# Side-chain requirements of a nanobody against a cyanobacterial DUF2007 protein

The surface covered by the starting nanobody was a largely helical face of a DUF2007 domain-containing protein from Cyanophyceae. It presented aromatic and leucine side chains, bordered by polar groups and a C-terminal loop. All structures and binding outcomes described here were predicted by computation, and none was measured experimentally.

Target sequence: MTWTTIRTTKARWEAEFMGQLLESHSIPNRVLSIGLGIYCGQGSQAALQVRSQDQWTARLLLSPQEDD

Starting nanobody: EVQLVESGGGLVQPGGSLRLSCTTSTSISSFNTVGWYRQAPGKQRELVASIIRVGITNYADSMKGRFTISRDNARNTVFLEMNNLTTEDTAVYYCNAVRIYSSGGFGDYWGQGTQVTVSS

Backbone model:
Amino acid sequence: MTWTTIRTTKARWEAEFMGQLLESHSIPNRVLSIGLGIYCGQGSQAALQVRSQDQWTARLLLSPQEDD
Amino acid sequence: EVQLVESGGGLVQPGGSLRLSCTTSTSISSFNTVGWYRQAPGKQRELVASIIRVGITNYADSMKGRFTISRDNARNTVFLEMNNLTTEDTAVYYCNAVRIYSSGGFGDYWGQGTQVTVSS
């Protein structure tokens, strides 16, 4: 299996936004929920995954900036 | 606040060329991506071209060979050079920039758009 987690987020919608950004740059990706979201009513943490061959480009694209 | 201002749109004949400019109010190198989208009447907004901070470019398949994205970091400007235009390229062209923060948030910024019309 060649999928690699490149980012974890506190909420699923954050990973989905980043996934849409990757998709617009032709990088296949998937978002997997992790943690206890079913029982706690809070947003679930999520993992954003890409194929191993795409991980460097995806990490560069998603490199975070300091807040202004 | 982040502002994006597009310019360079207009009316051209088929086969003509235009260069669009997008100037940002902050350092262009601070954005994870800067790029161009377009929206024709009755169609969904679509990616035209983008450039990420390290300089890697991406183009929609239909624009390859005709359009070129570039940037000038000193002037905080991204360009889209469009050649061999056809009536199917008629649309409003939007500049977009995305910044991803280490705090977990992101900014998704859009300009007001510039009209490109290709008509004989």

Residues were numbered sequentially along each chain, without an antibody numbering scheme. Of the three binding loops, CDR1 and CDR2 lay around target His25 and Leu61, while CDR3 spanned target Trp13, Phe17 and the C-terminal loop. All mutations were in the binder. Each variant was made from, and compared with, the running best, initially the starting nanobody.

## Valine 54 to isoleucine, isoleucine 100 to proline and tyrosine 101 to arginine

This variant ranked lower and was discarded. Binder Val54, Ile100 and Tyr101 had rested against target Leu60, Leu62 and Asp67, respectively, and Ile100 had shared a backbone hydrogen bond with target Gln65. Proline restricts the backbone and lacks an amide hydrogen, so it may have disturbed that pairing, but no reliable complex was obtained and no mutation could be singled out.

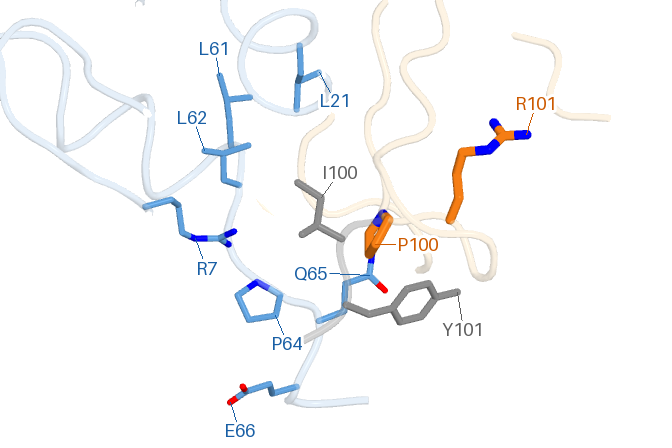
Isoleucine 100 to proline and tyrosine 101 to arginine near target Arg7, Leu62 and Gln65, with old side chains gray, new ones orange and target residues blue. Each close-up shows one of several predicted models, with close polar atoms joined by dashes; some don't hold up in repeat predictions, and the text doesn't count them.

## Serine 30 to isoleucine, serine 50 to phenylalanine and serine 102 to isoleucine

Predicted binding was essentially unchanged, and the starting design was retained. Binder Phe50 gave up serine's hydrogen bond to target His25 but lay against His25 and Leu61. Binder Ile30 made a backbone hydrogen bond to target Gln65, and Ile102 extended along target Pro64 to Glu66. These and other gains may have been offset by CDR3 contacts lost at target Trp13 and Phe17.

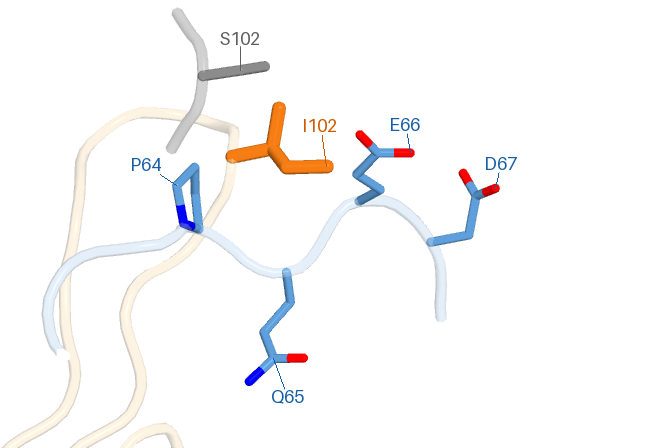
Serine 102 to isoleucine beside target Pro64, Gln65, Glu66 and Asp67.

## Phenylalanine 106 to proline

Proline at position 106 was predicted to be advantageous and entered the running best. It kept phenylalanine's contacts with target Trp13 and Phe17 and added Glu14, to which the backbone of binder Gly105 now hydrogen-bonded. The compact, rigid ring plausibly helped CDR3 settle against this helix.

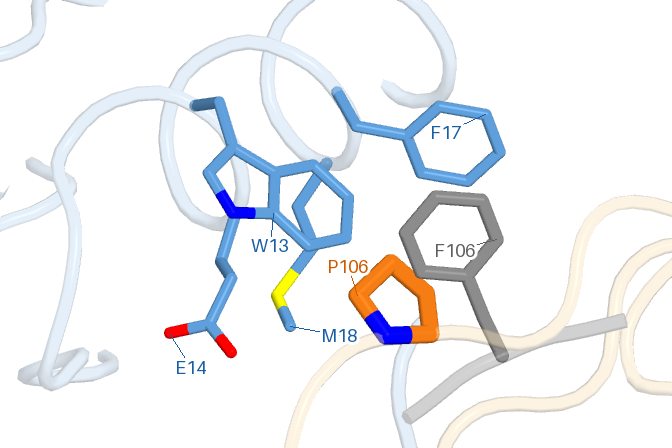
Phenylalanine 106 to proline beside target Trp13, Glu14 and Phe17.

## Serine 103 to tyrosine and aspartate 108 to tryptophan

The pair was predicted to be severely damaging and was dropped. In CDR3, Ser103 had only grazed target Arg7, whereas Asp108 had leaned on target Phe17. The variant could not be placed with confidence, so crowding by either aromatic ring remained a conjecture.

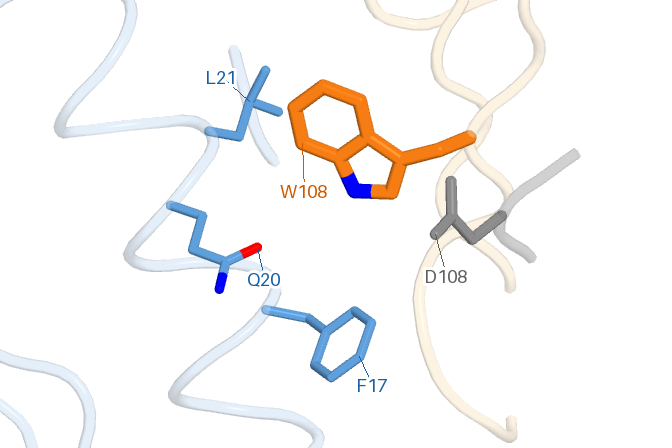
Aspartate 108 to tryptophan near target Phe17, Gln20 and Leu21.

## Serine 102 to threonine

Threonine at position 102 reduced predicted binding and was not kept. Serine had touched target Pro64, but threonine found no stable partner. Binder Tyr101 gained contacts with target Arg7 and Pro64, while binder Asn32 lost its hydrogen bond to target Leu61, and binder Arg53 and Arg99 lost interactions with target Gln65. The added methyl group appeared to shift the interface well beyond its own position.

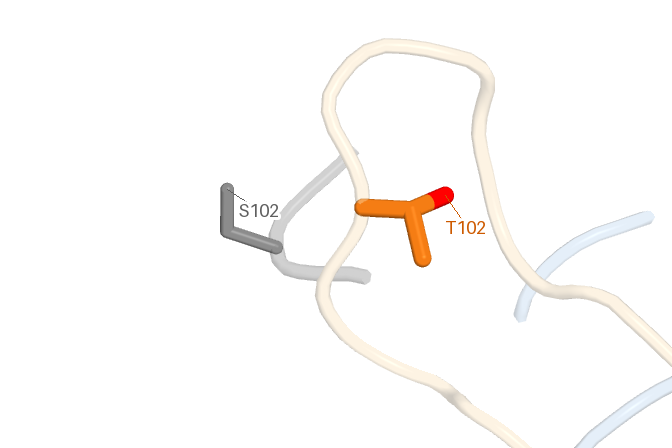
Serine 102 to threonine, with the old binder superimposed on the new pose and no target residue near enough to draw.

## Isoleucine 100 to leucine, tyrosine 101 to histidine and proline 106 to phenylalanine

These CDR3 mutations were together predicted to be deleterious and were rejected. Binder Ile100 had contacted target Met18 and Leu62, and binder Tyr101 had made a backbone hydrogen bond to target Arg7. Reversing the earlier proline mutation probably contributed, although without a dependable structure its share was unknown.

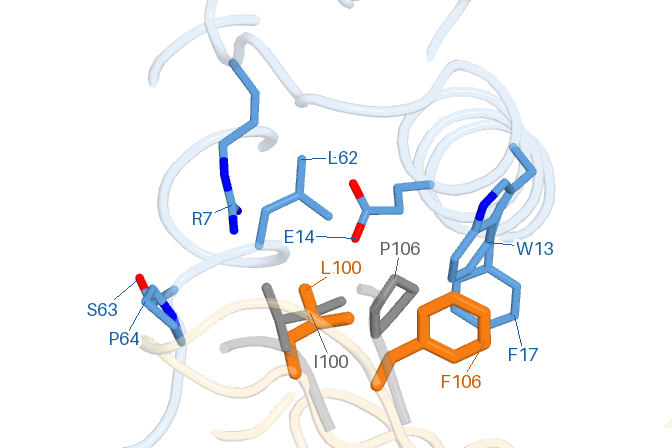
Isoleucine 100 to leucine and proline 106 to phenylalanine near target Trp13, Phe17 and Leu62.

## Serine 50 to tyrosine and valine 54 to threonine

This CDR2 variant ranked far lower, leaving the running best in place. Binder Ser50 had hydrogen-bonded to target His25, and binder Val54 had covered target Leu60; the new arrangement was uncertain. Because phenylalanine had been accommodated at position 50, bulk alone was a poor explanation. Either tyrosine's hydroxyl or a polar threonine facing leucine might have been responsible.

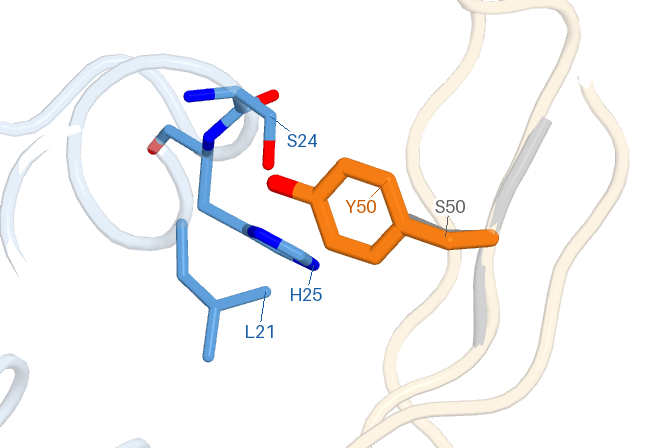
Serine 50 to tyrosine near target Leu21, Ser24 and His25, with the variant superimposed on the earlier pose.

## Serine 102 to phenylalanine

Phenylalanine at position 102 was predicted to be neutral and was not adopted. Its ring extended serine's contact with target Pro64 to Gln65 and Glu66. Covering more of this polar, possibly mobile loop seemed to offer little.

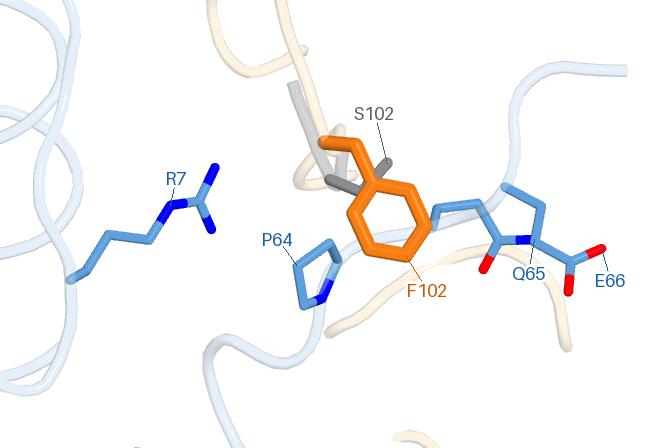
Serine 102 to phenylalanine beside target Pro64, Gln65 and Glu66.

## Threonine 33 to serine, isoleucine 52 to methionine and serine 102 to threonine

Predicted binding improved, and all three mutations were carried forward. In CDR1, Ser33 exchanged threonine's contact with target Leu21 for a hydrogen bond to target His25. In CDR2, the longer, flexible Met52 retained target His25 and Leu61 while reaching Thr57 and Leu60. Binder Thr102 only brushed the target, and CDR3 lost bonds to target Arg7 and Glu14. Since Thr102 alone had ranked lower, the gain probably involved Ser33, Met52 or both.

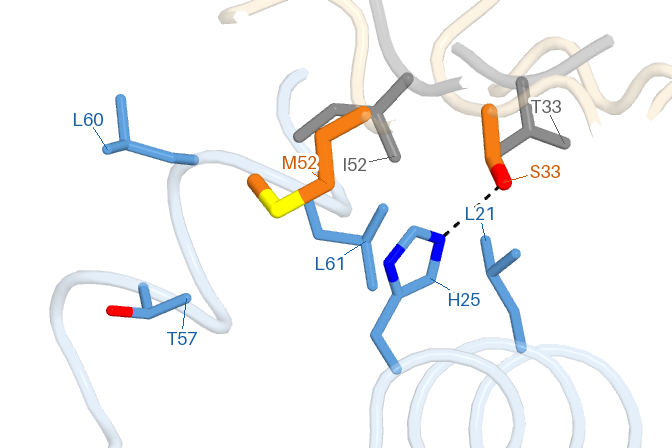
Isoleucine 52 to methionine and threonine 33 to serine near target His25, Thr57, Leu60 and Leu61.

## Aspartate 108 to asparagine

Asparagine at position 108 was predicted to be tolerated but did not displace the running best. It lay against target Phe17 as aspartate had, although binder Ile100 lost contact with target Leu21. The negative charge therefore appeared dispensable.

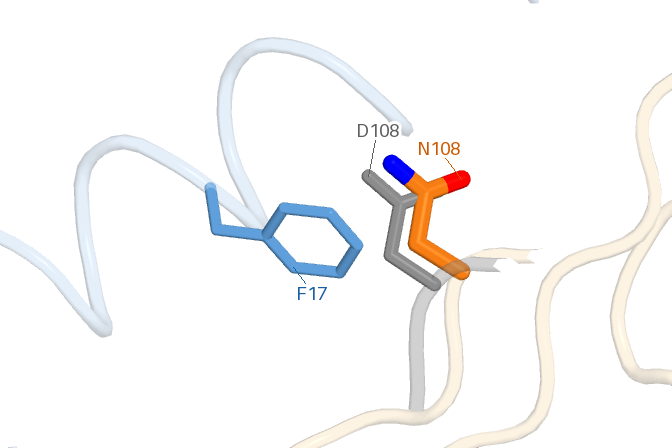
Aspartate 108 to asparagine beside target Phe17.

## Serine 30 to glutamine, asparagine 32 to phenylalanine and tyrosine 101 to lysine

Predicted binding was greatly reduced, and the variant was set aside without a credible pose. Binder Ser30 and Tyr101 had made only glancing contacts, whereas Asn32 had hydrogen-bonded to the target backbone at Leu61 and Ser63. Phenylalanine's side chain cannot form such bonds, making it a likely, though not isolated, cause.

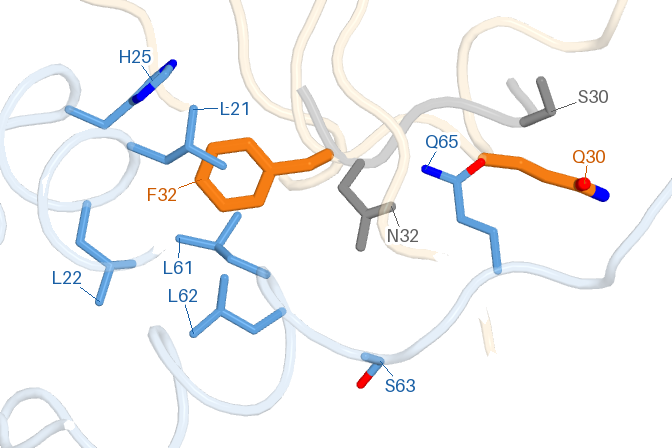
Asparagine 32 to phenylalanine and serine 30 to glutamine near target Leu61, Ser63 and Gln65.

## Asparagine 32 to tryptophan

Tryptophan at position 32 was predicted to be strongly deleterious and was discarded. No trustworthy complex emerged. Backbone carbonyls at the end of a helix often lack partners, which may explain why asparagine's amide suited target Leu61 and Ser63. A bulky indole was unlikely to reproduce that geometry.

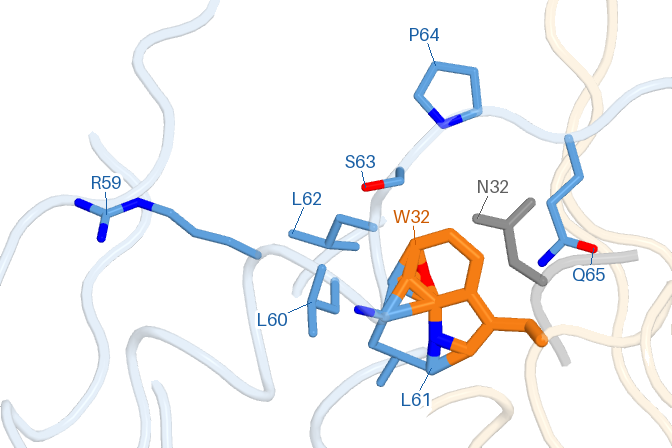
Asparagine 32 to tryptophan beside target Leu61, Leu62 and Ser63.

## Methionine 52 to leucine, isoleucine 100 to glutamate and glycine 105 to valine

The combination ranked far lower and was not retained. Binder Ile100 had sat among target Met18, Leu21, Leu62 and Pro64, a nonpolar setting in which burying a carboxylate should be costly. Leucine might also have lacked the reach of binder Met52, and valine might have strained CDR3. The modelled placement was too uncertain to separate these possibilities.

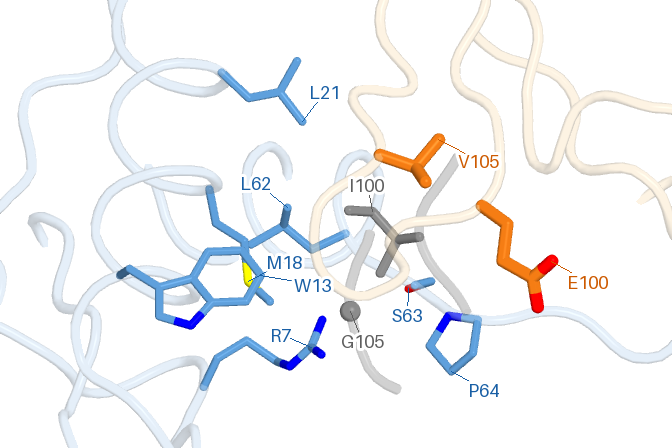
Isoleucine 100 to glutamate and glycine 105 to valine near target Trp13, Met18, Leu21 and Leu62.

## Serine 50 to asparagine

Asparagine at position 50 was predicted to be beneficial, and the variant became the running best. It preserved serine's hydrogen bonds to target His25 and the Ser24 backbone, and also bonded to the Ser24 side chain. The longer amide, both donor and acceptor, apparently matched this polar helix end better, despite binder Ile100 losing contact with target Leu21.

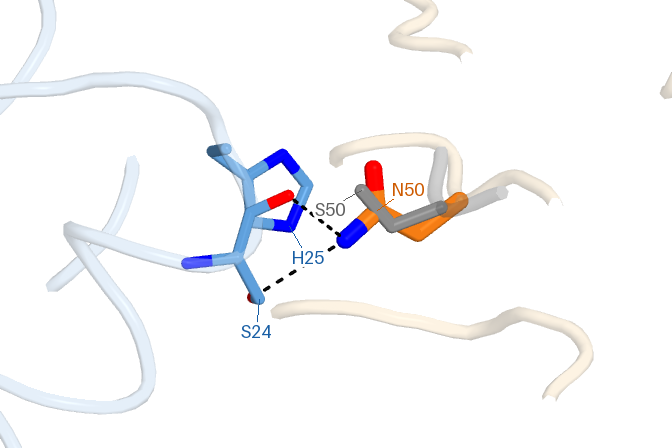
Serine 50 to asparagine beside target Ser24 and His25.

## Valine 98 to tryptophan

With tryptophan at position 98, predicted binding was reduced, so valine stayed. The indole maintained valine's contacts with target Phe17 and Leu21 and added Gln20, but binder framework residue Leu47 parted from target Ser24. Extra bulk at the base of CDR3 may have disturbed the fit nearby.

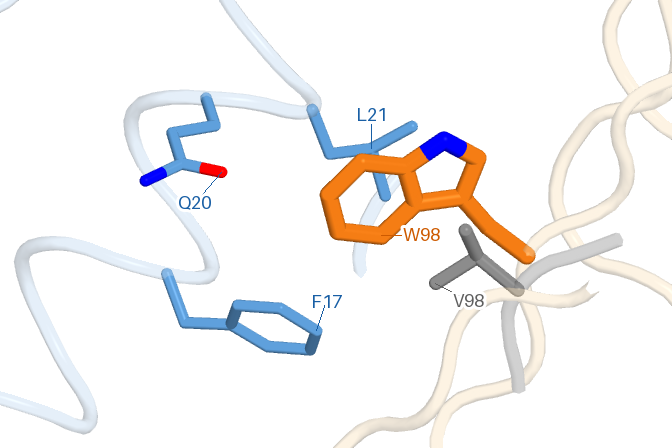
Valine 98 to tryptophan beside target Phe17, Gln20 and Leu21.

## Asparagine 32 to glycine

Glycine at position 32 was predicted to be highly damaging and was rejected. It removed the amide that had bonded to target Leu61 and Ser63, and the binder could no longer be positioned reliably. As both removing and enlarging the side chain were costly, those hydrogen bonds offered a better common explanation than crowding.

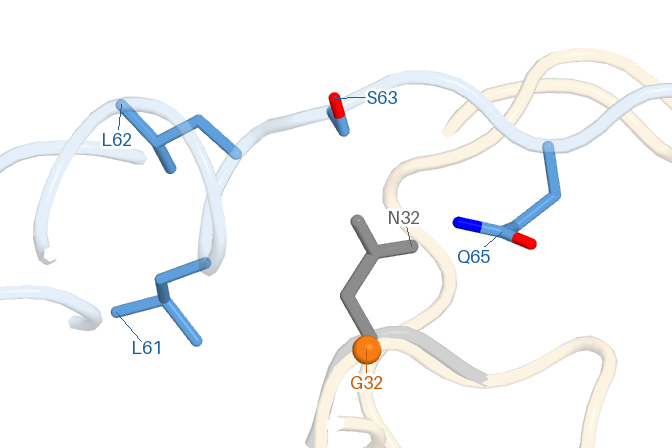
Asparagine 32 to glycine near target Leu61 and Ser63, with the variant superimposed on the earlier pose.

## Asparagine 58 to serine

Serine at position 58 left predicted binding about the same, and asparagine was kept. The shorter CDR2 side chain still touched target His25 and hydrogen-bonded to Ser26, but no longer bonded to the Ser24 backbone. That bond seemed to be expendable.

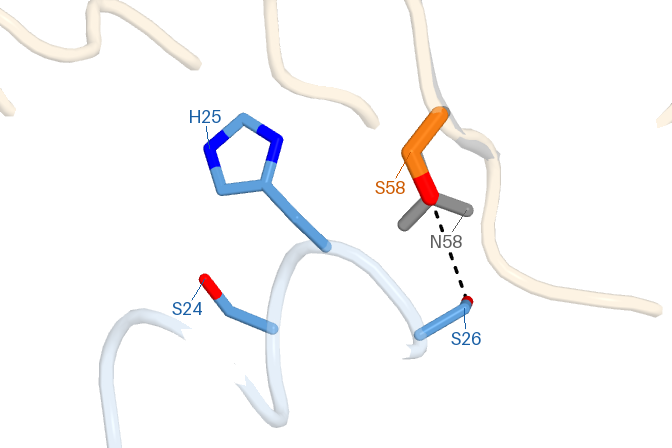
Asparagine 58 to serine beside target Ser24, His25 and Ser26.

## Asparagine 58 to glutamine

The glutamine variant ranked far lower and was dropped. Like serine, it kept the interactions with target His25 and Ser26 and lost the bond to Ser24, so the contacts did not explain the difference. Its additional methylene may have been hard to accommodate.

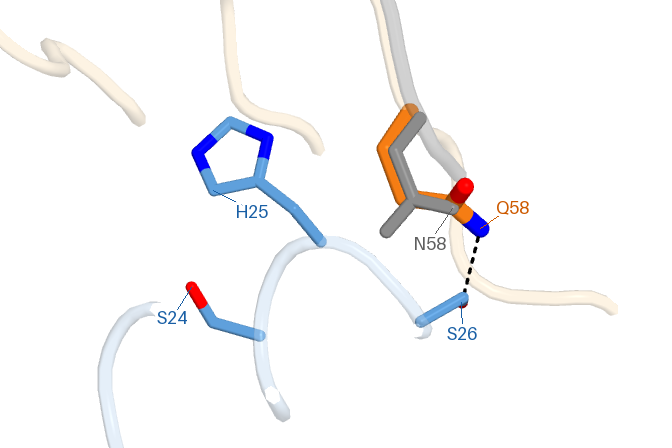
Asparagine 58 to glutamine beside target Ser24, His25 and Ser26.

## Serine 30 to threonine and arginine 99 to leucine

Together these mutations were predicted to be advantageous, and both were adopted. Binder Thr30, like serine, only skimmed target Gln65, while Leu99 gave up arginine's contact with that residue and found no consistent replacement. Binder Pro106 regained target Glu14. An indirect effect on CDR3 shape was possible, but the mutated residues' own contacts did not account for the gain.

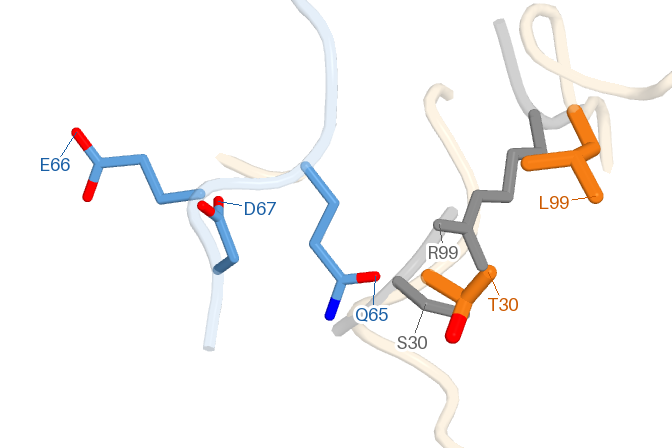
Arginine 99 to leucine and serine 30 to threonine near target Gln65, Glu66 and Asp67.

## The final design and the preferences of the target

This last variant was the best overall, ranking far higher than the starting nanobody with a confidently predicted interface. It had acquired Thr30, Ser33, Asn50, Met52, Leu99, Thr102 and Pro106.

Final sequence: EVQLVESGGGLVQPGGSLRLSCTTSTSISTFNSVGWYRQAPGKQRELVANIMRVGITNYADSMKGRFTISRDNARNTVFLEMNNLTTEDTAVYYCNAVLIYTSGGPGDYWGQGTQVTVSS

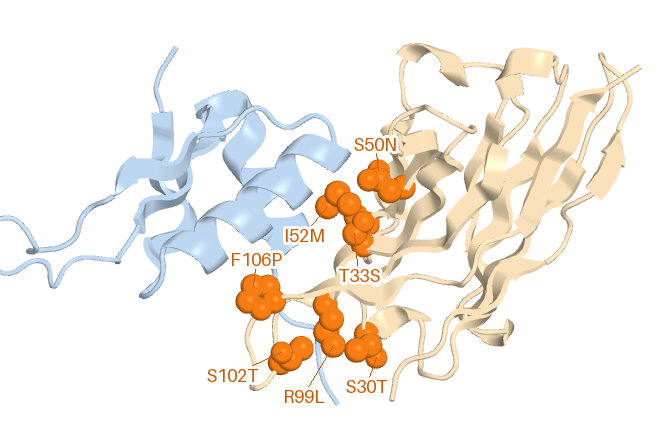
The final complex, with the target pale blue, the binder pale orange and side chains that differ from the start as orange spheres.

The predictions favored compact polar side chains at the target's helix ends. Binder Asn32, bonded to the backbone of target Leu61 and Ser63, was the clearest requirement. Around target Ser24, His25 and Ser26, the preferred binder carried Ser33 and Asn50, with either asparagine or serine at position 58.

Along the helices, the predictions favored moderately sized nonpolar residues: binder Met52 and Val54 at target Leu60, Val98 at target Phe17 and Leu21, Ile100 among target Met18, Leu21 and Leu62, and Pro106 against target Trp13, Glu14 and Phe17. Binder Tyr101 bridged target Arg7 and Leu62. Support was less direct for positions 33, 52, 54, 100 and 101, which were mutated only in combination.

The predictions argued against replacing binder Asn32, lengthening position 58 to glutamine or placing tryptophan at 98, and more tentatively against charge or proline at 100. Broader coverage of the target's C-terminal loop from position 102 brought no predicted benefit. Overall, they favored side chains matched in length and polarity to their local surface over those that simply touched more of it.